The starting design is a 122-residue nanobody, modelled against an anti-anti-sigma factor from Aestuariispira insulae.

Target: MRDEGWVKLIKFEGSRMYYDADDENGAKAVKLYGELTFNDHGSFNDLIEELSTGGTSNISCDLSGLEFIDSSGLGLLLLLTDRAKKNGWTLTFLKPQGQVAKMLKYTEISKQLALEE

Starting nanobody: QVQLQESGGGSVQPGGSLTLSCAASGYTSGIIATGWFRQAPGKENEGVAAIITASGKKTYADSVKGRFTISRDNAKDTVYLRMNSLKPEDTAIYYCASLRPRPGTGRLRTYWGQGTQVTVSS

Modelled complex:
Amino acid sequence: MRDEGWVKLIKFEGSRMYYDADDENGAKAVKLYGELTFNDHGSFNDLIEELSTGGTSNISCDLSGLEFIDSSGLGLLLLLTDRAKKNGWTLTFLKPQGQVAKMLKYTEISKQLALEE
Amino acid sequence: QVQLQESGGGSVQPGGSLTLSCAASGYTSGIIATGWFRQAPGKENEGVAAIITASGKKTYADSVKGRFTISRDNAKDTVYLRMNSLKPEDTAIYYCASLRPRPGTGRLRTYWGQGTQVTVSS
Repeated sequence: MRDEGWVKLIKFEGSRMYYDADDENGAKAVKLYGELTFNDHGSFNDLIEELSTGGTSNISCDLSGLEFIDSSGLGLLLLLTDRAKKNGWTLTFLKPQGQVAKMLKYTEISKQLALEE
Repeated sequence: QVQLQESGGGSVQPGGSLTLSCAASGYTSGIIATGWFRQAPGKENEGVAAIITASGKKTYADSVKGRFTISRDNAKDTVYLRMNSLKPEDTAIYYCASLRPRPGTGRLRTYWGQGTQVTVSS
């Protein structure tokens, strides 16, 4: 209940990357907001560290609040995917929109990510 | 770290008006949005209106568009919801909420007020 209303009410255009991570039904539900670029490396590493200390190995990463991604940001998603393989996590990316969806499709990085429509 | 105090709730007849206030205090730098949510009996929480701190852009739920106006007094860290043409279906507990990352990280947190009751009935 607490936080889904913001995505329906506001857009995070032009902002740095923000994230939320909650436990839901035995899985970790991650949501990304704003833009994911080189400048967001620190925040993204904080997210990876949070996931690494968690007790669950089933992770979903909702991209519906992410408004923009560049090549550095794609590399960060691949880093998370590599970390999931090494740690035995099941990781799925969900609901890319607009520019982010185009970027994932155009670069064929979606083949390296566990992406669901 | 962010404290929100609502005021202005009450009972009015259909067609009436109320203005809600939300005063923010504490660590208010870095708030990225402030808004109003409501929860009616037996219904899920619904976003009503929000204002983006950096741009001042305002958004509204379709159910209140044209009747409600959100505004902000930059000098007072206070956000207002002016509600006109109130209907019985607007009856709910209204919550002020601020969206802010935790200090030093990108991890979002919503800070909630305690809620104020708005009742619209004959």

Numbering runs sequentially along each chain, with no antibody scheme. The nanobody's CDR3 lies along a target strand, pairing backbones with Y19 and reaching over to E50 on a helix. The target's N-terminal loop, including W6, L9 and I10, rests against the nanobody's framework and CDR loops.

All structures here are computed, as is every verdict on whether binding rises, falls or holds. Mutations are always in the nanobody, and each mutant is compared with the running best, initially the starting design.

Q: T59 in CDR2 hydrogen-bonds to the backbone of target L9. Might the T59→I mutant be expected to bind more poorly?

A: Yes, poorer binding is expected, and no reliable pose emerges. Isoleucine cannot make that hydrogen bond, which may matter in this particular design. T59 stays.

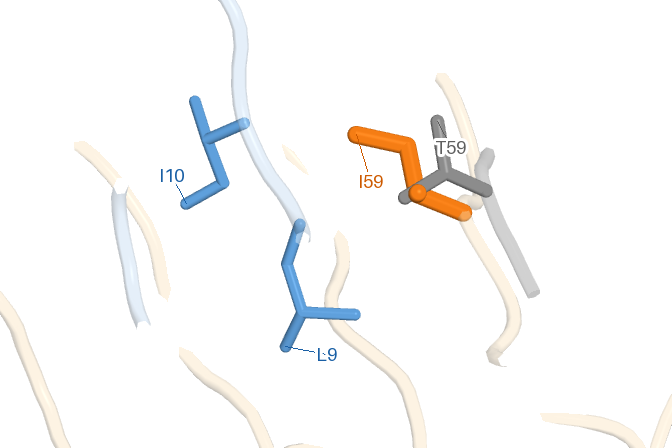
T59→I beside target L9 and I10, with the old side chain gray, the new one orange and target residues blue. Throughout, dashed lines are the polar contacts of just the one model drawn; the description keeps to bonds found in a majority of the models.

Q: T28 in CDR1 makes no lasting contact with the target. How does the T28→I mutant compare with the running best?

A: It is predicted to bind more tightly, and it becomes the running best. I28 makes no lasting contact either. Binder L108 now packs against target Y19, but the contacts offer no direct explanation for the gain.

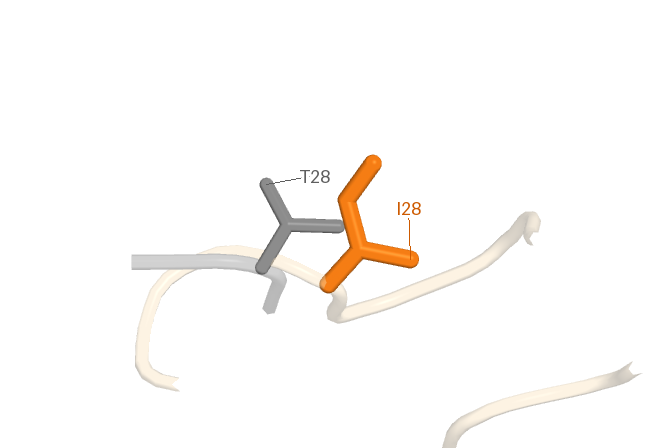
T28→I, with no target residue near enough to draw.

Q: In CDR3, A97 packs against target W6, while T105 only grazes target R16, S43 and D46. How would A97→M + T105→E change the interaction?

A: It should weaken it greatly, so both are dropped. M97 still meets W6, and E105 brushes target R16 and Y18. Nearby, binder A50 shifts from target L9 to W6, F37 loses target G5, and L99 loses target F12. The longer methionine may disturb the fit around W6, though the glutamate could share the blame.

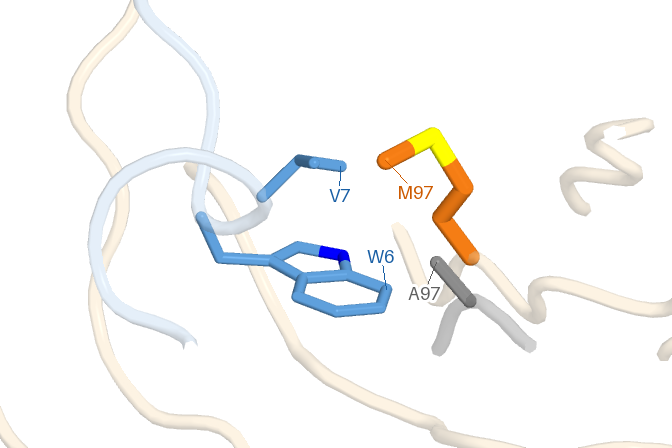
A97→M beside target W6 and V7.

Q: I32 in CDR1 rests on target F12 and Y18. L108 in CDR3 sits against target Y18, Y19 and Y33 and pairs backbones with Y19. Would I32→M + L108→Y make a stronger or weaker binder?

A: Much weaker, by prediction, and neither is kept. The mutant finds no convincing pose. Tyrosine may be too bulky among these aromatic rings, but its effect cannot be separated from the methionine's.

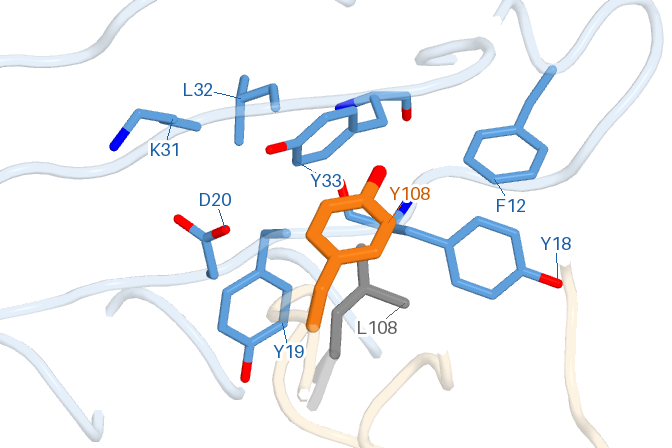
L108→Y laid onto the earlier design's pose, near target F12, Y18, Y19 and Y33.

Q: T105 skims the target, while R107 packs against target Y19 and A21, hydrogen-bonds to the A21 backbone and forms a salt bridge with E50. Would you expect T105→I + R107→L to help the binder engage?

A: No, it should hinder engagement badly, and the pair is discarded. There is no trustworthy pose. Leucine lacks arginine's charge and side-chain hydrogen bonds, a plausible cause, although I105 may contribute.

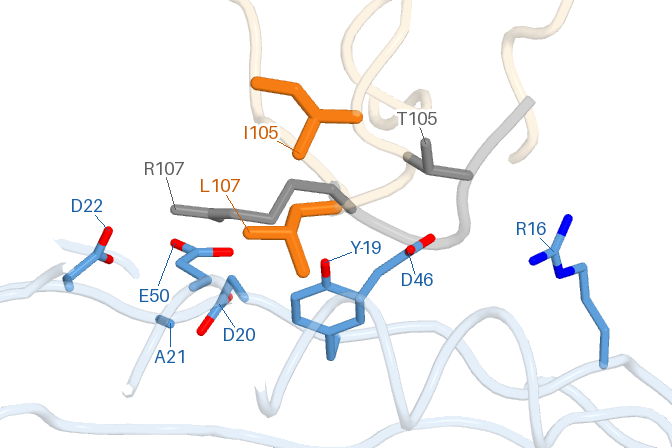
R107→L and T105→I laid onto the earlier design's pose, near target R16, Y19, A21, D46 and E50.

Q: I52 in CDR2 lies against target I10 and F12. Might I52→Q be expected to bind more poorly?

A: No, binding should be similar, and the running best is unchanged. Q52 keeps I10, gives up F12 and hydrogen-bonds to the backbone of target K11, while binder A33 picks up I10. The new contacts seem to repay the lost packing.

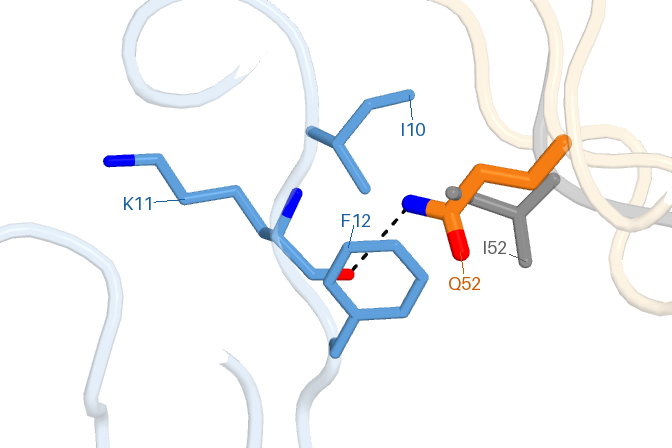
I52→Q beside target I10, K11 and F12.

Q: T105 sits at the fringe of the interface, and L108 lies among target Y18, Y19 and Y33. How does T105→L + L108→I compare with the running best?

A: It is predicted to bind far more weakly and is set aside. L105 reaches target G42 and S43, with a backbone hydrogen bond to S43. I108 keeps the backbone pairing and packs against target F12, Y18 and Y33, and binder R109 gains a salt bridge with target D20. However, binder I32 loses target F12 and Y18, and P101 also loses Y18. Either mutation may have shifted the loop, and the new contacts apparently do not compensate.

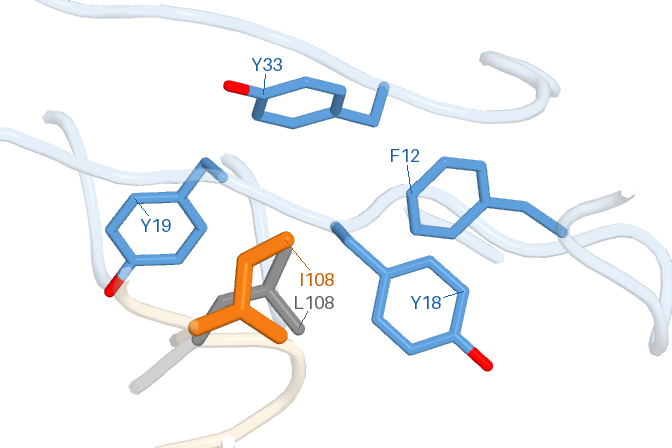
L108→I among target F12, Y18, Y19 and Y33.

Q: I28 has no steady partner, and I52 touches target I10 and F12. How would I28→T + I52→A change the interaction?

A: It would be expected to weaken it, so both isoleucines stay. Neither new residue holds a contact. Binder A33 gains target I10, but K57 loses a salt bridge with target E13. Alanine is probably too short to bridge the gap, yet this mutant also undoes the earlier gain at position 28.

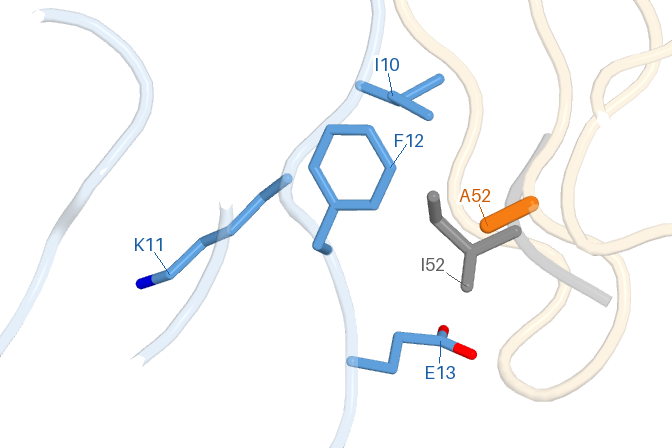
I52→A near target I10, K11, F12 and E13.

Q: In CDR3, L99 packs against target W6 and F12, and G106 pairs backbones with target Y19. Would L99→D + G106→D give a stronger or weaker binder?

A: A far weaker one is predicted, with no dependable pose, and neither is carried forward. Burying a charge against aromatic rings is usually costly, which makes D99 a suspect, but D106 is not tested separately.

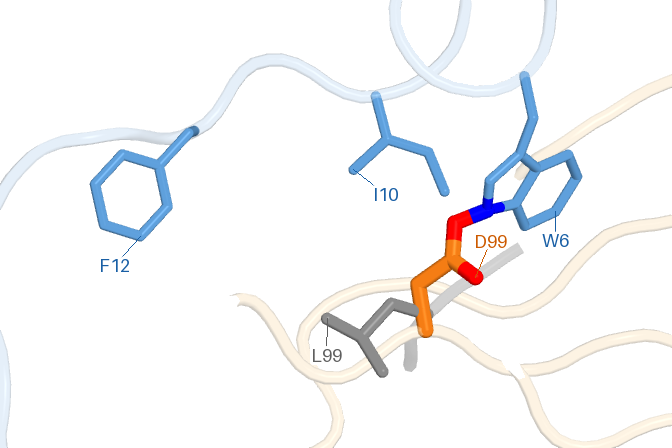
L99→D near target W6, I10 and F12.

Q: L108 contacts target Y18, Y19 and Y33. Would you expect L108→F alone to help the binder engage?

A: No, it should hinder engagement severely, so leucine stays. No credible pose is found. This time the loss belongs to one mutation, suggesting that the site has no room for a rigid ring despite its aromatic lining. That would fit the tyrosine mutant too.

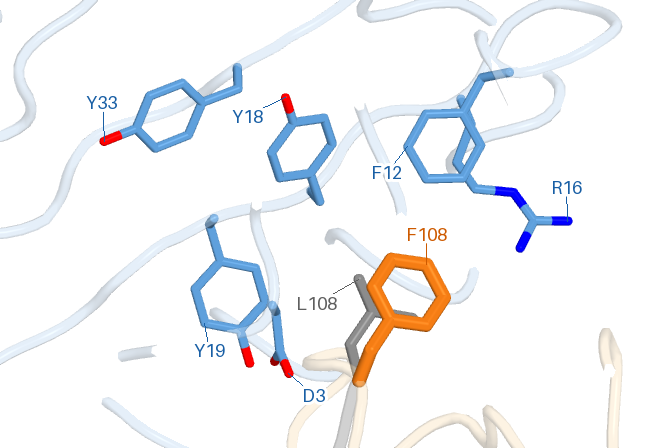
L108→F near target F12, Y18, Y19 and Y33.

Q: S98 just brushes target W6, and L99 rests against W6 and F12. Might S98→A + L99→F be expected to bind more poorly?

A: Yes, much poorer binding is expected, and both are dropped. The mutant settles into no clear pose. Phenylalanine may crowd the target's rings, though losing the serine hydroxyl could also unsettle CDR3.

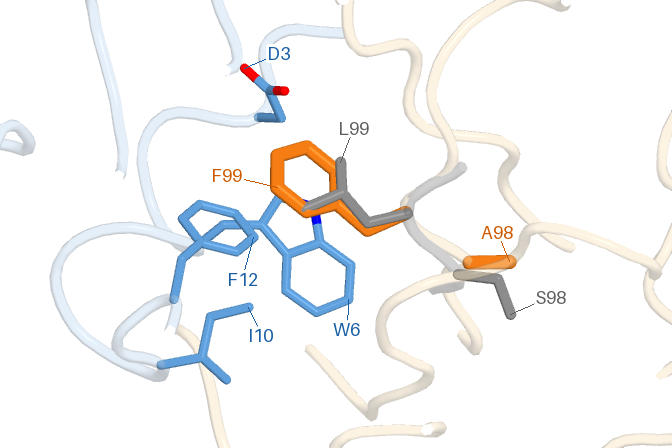
L99→F and S98→A near target D3, W6, I10 and F12.

Q: I52 packs against target I10 and F12, while G106 offers only its backbone to target Y19. How does I52→Q + G106→T compare with the running best?

A: It is predicted to bind more tightly and becomes the running best. Q52 again touches I10 and bonds to the target K11 backbone. T106 preserves the pairing with Y19, packs against target R16, M17, Y18 and S43, and hydrogen-bonds to S43 and the M17 backbone. Binder A33 gains I10, while I32 lets go of Y18 and K57 of target E13.

Since I52→Q alone made little difference, the gain points to T106. Threonine probably fills space that glycine left empty, with a hydroxyl suited to its polar neighbours.

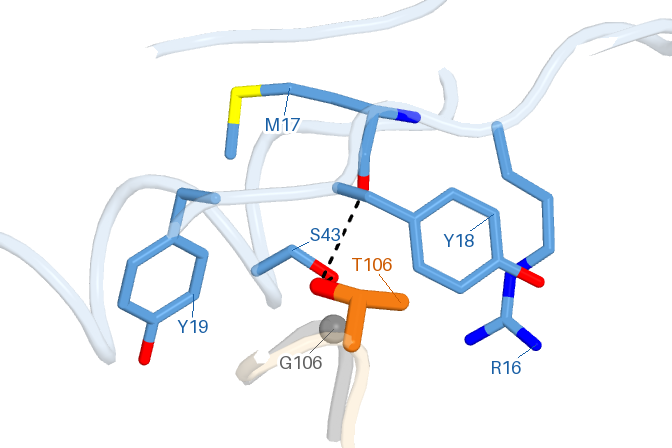
G106→T among target R16, M17, Y18, Y19 and S43.

Q: T59 now packs against target L9 as well as bonding to its backbone. How would T59→I change the interaction in this setting?

A: It likely wouldn't change predicted binding, and T59 stays. I59 trades the hydrogen bond for packing against target L9 and I10. This mutation scored as a loss in the starting design, so perhaps the improved interface depends less on that bond.

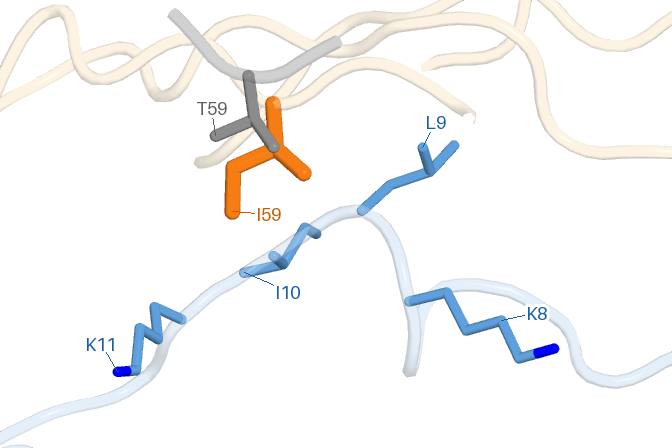
T59→I beside target K8, L9, I10 and K11.

Q: T53 in CDR2 has no steady target contact, and T59 holds target L9. Would T53→V + T59→I make a stronger or weaker binder?

A: Neither; predicted binding is comparable, and the running best stands. V53 makes no lasting contact, and I59 again meets target L9 and I10. The valine seems to add nothing, as might be expected away from the interface.

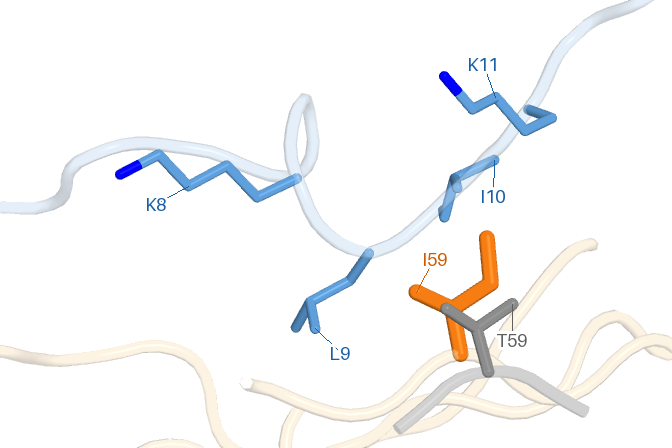
T59→I, from the mutant that also carries T53→V, near target L9 and I10.

Q: R100 in CDR3 has no regular partner, while T106 contacts target R16 through Y19 and S43. Would you expect R100→K + T106→G to help the binder engage?

A: No, it should hinder engagement, and neither is kept. K100 forms no steady contact, and G106 retains only the backbone pairing with Y19, although binder I32 regains target Y18. This fits the threonine side chain being useful, with the caveat that position 100 changes too.

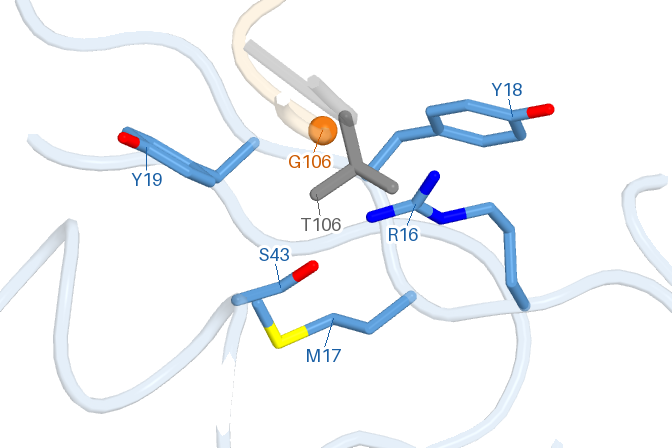
T106→G near target R16, M17, Y18, Y19 and S43.

Q: Q52 touches target I10 and bonds to the K11 backbone, while P103 in CDR3 has no steady contact. Might Q52→E + P103→R be expected to bind more poorly?

A: No, binding should be similar, so the running best remains. E52 keeps I10 but loses the hydrogen bond, R103 finds no partner, and binder W112 gains target D3. That hydrogen bond appears dispensable here.

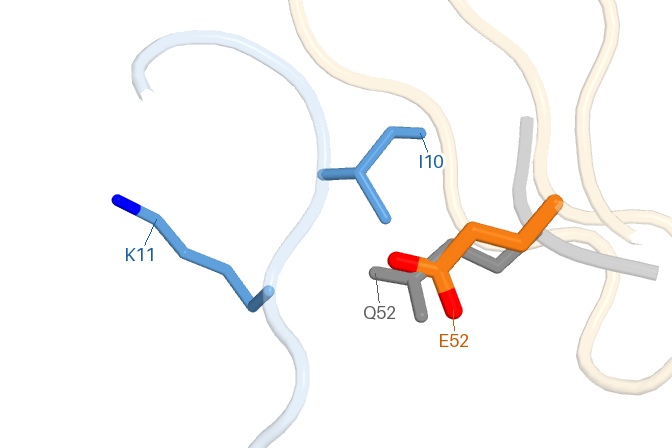
Q52→E beside target I10 and K11.

Q: K57 in CDR2 only grazes target K11 and E13, and R109 in CDR3 has no lasting contact. How does K57→E + R109→Y compare with the running best?

A: It is predicted to bind more tightly and takes over as the running best. E57 packs against K11 and forms a salt bridge with it. Y109 makes no steady contact, and binder T106 stops packing against target S43 but keeps the hydrogen bond. Replacing like charges with opposite ones is the likeliest explanation, though an indirect effect of Y109 cannot be excluded.

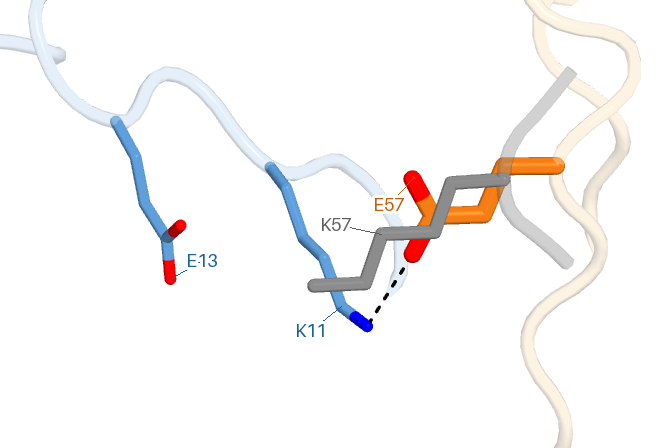
K57→E near target K11 and E13.

Q: K58 in CDR2 has no steady partner, and T59 packs against and bonds to target L9. How would K58→P + T59→I change the interaction?

A: Predicted binding would hardly change, and neither is adopted. P58 makes no lasting contact, while I59 spreads over target L9, I10 and K11. Binder I32 gains I10, and T106 loses target R16. Extra packing again seems only to balance what is lost.

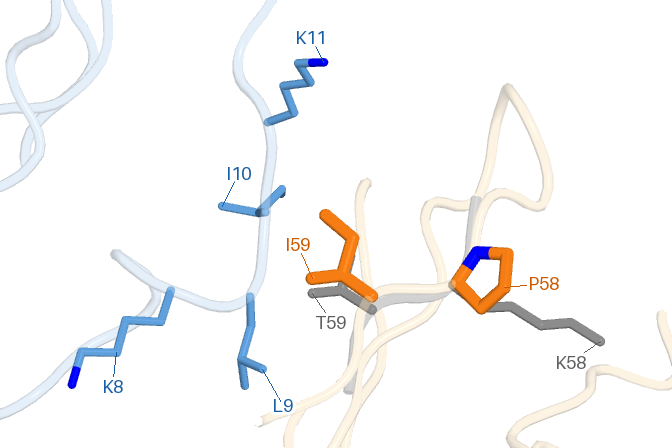
T59→I and K58→P beside target K8, L9, I10 and K11.

The best design overall carries T28→I + I52→Q + K57→E + G106→T + R109→Y. It is predicted to bind far better than the starting nanobody, with a confidently modelled interface.

Final nanobody: QVQLQESGGGSVQPGGSLTLSCAASGYISGIIATGWFRQAPGKENEGVAAIQTASGEKTYADSVKGRFTISRDNAKDTVYLRMNSLKPEDTAIYYCASLRPRPGTTRLYTYWGQGTQVTVSS

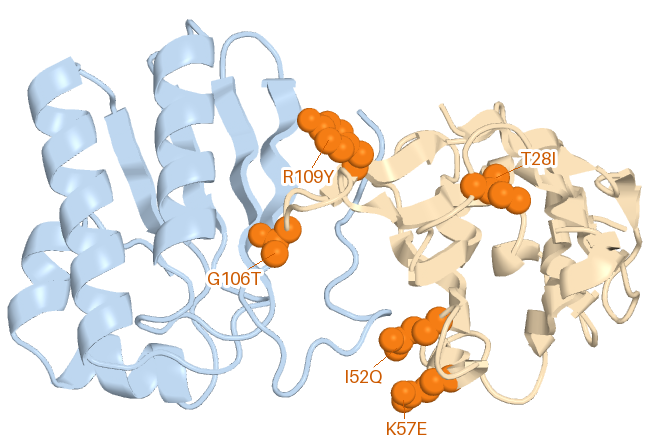
The final complex, with the target pale blue, the binder pale orange and side chains that differ from the start as orange spheres.

The predictions favor a binder whose CDR3 pairs backbones with target Y19 through positions 106 and 108. They favor a small polar threonine at 106 to reach target M17 and S43, arginine at 107 facing target E50, and leucine at 108 among target F12, Y18, Y19 and Y33. Around target W6, the preferred design keeps a compact A97, an aliphatic L99 and a hydrogen-bonding T110.

CDR2 looks more forgiving. Isoleucine, glutamine and glutamate at 52 all reach target I10, and an acid at 57 appears to suit target K11. Threonine at 59 is the safer choice, since isoleucine is tolerated only in the improved designs. I28 and Y109 are retained without any clear interface role.

The clearest thing to avoid is an aromatic ring at 108. Enlarging 97, putting a charge or ring at 99, and removing the charge at 107 also look risky, although each is tested only alongside another mutation.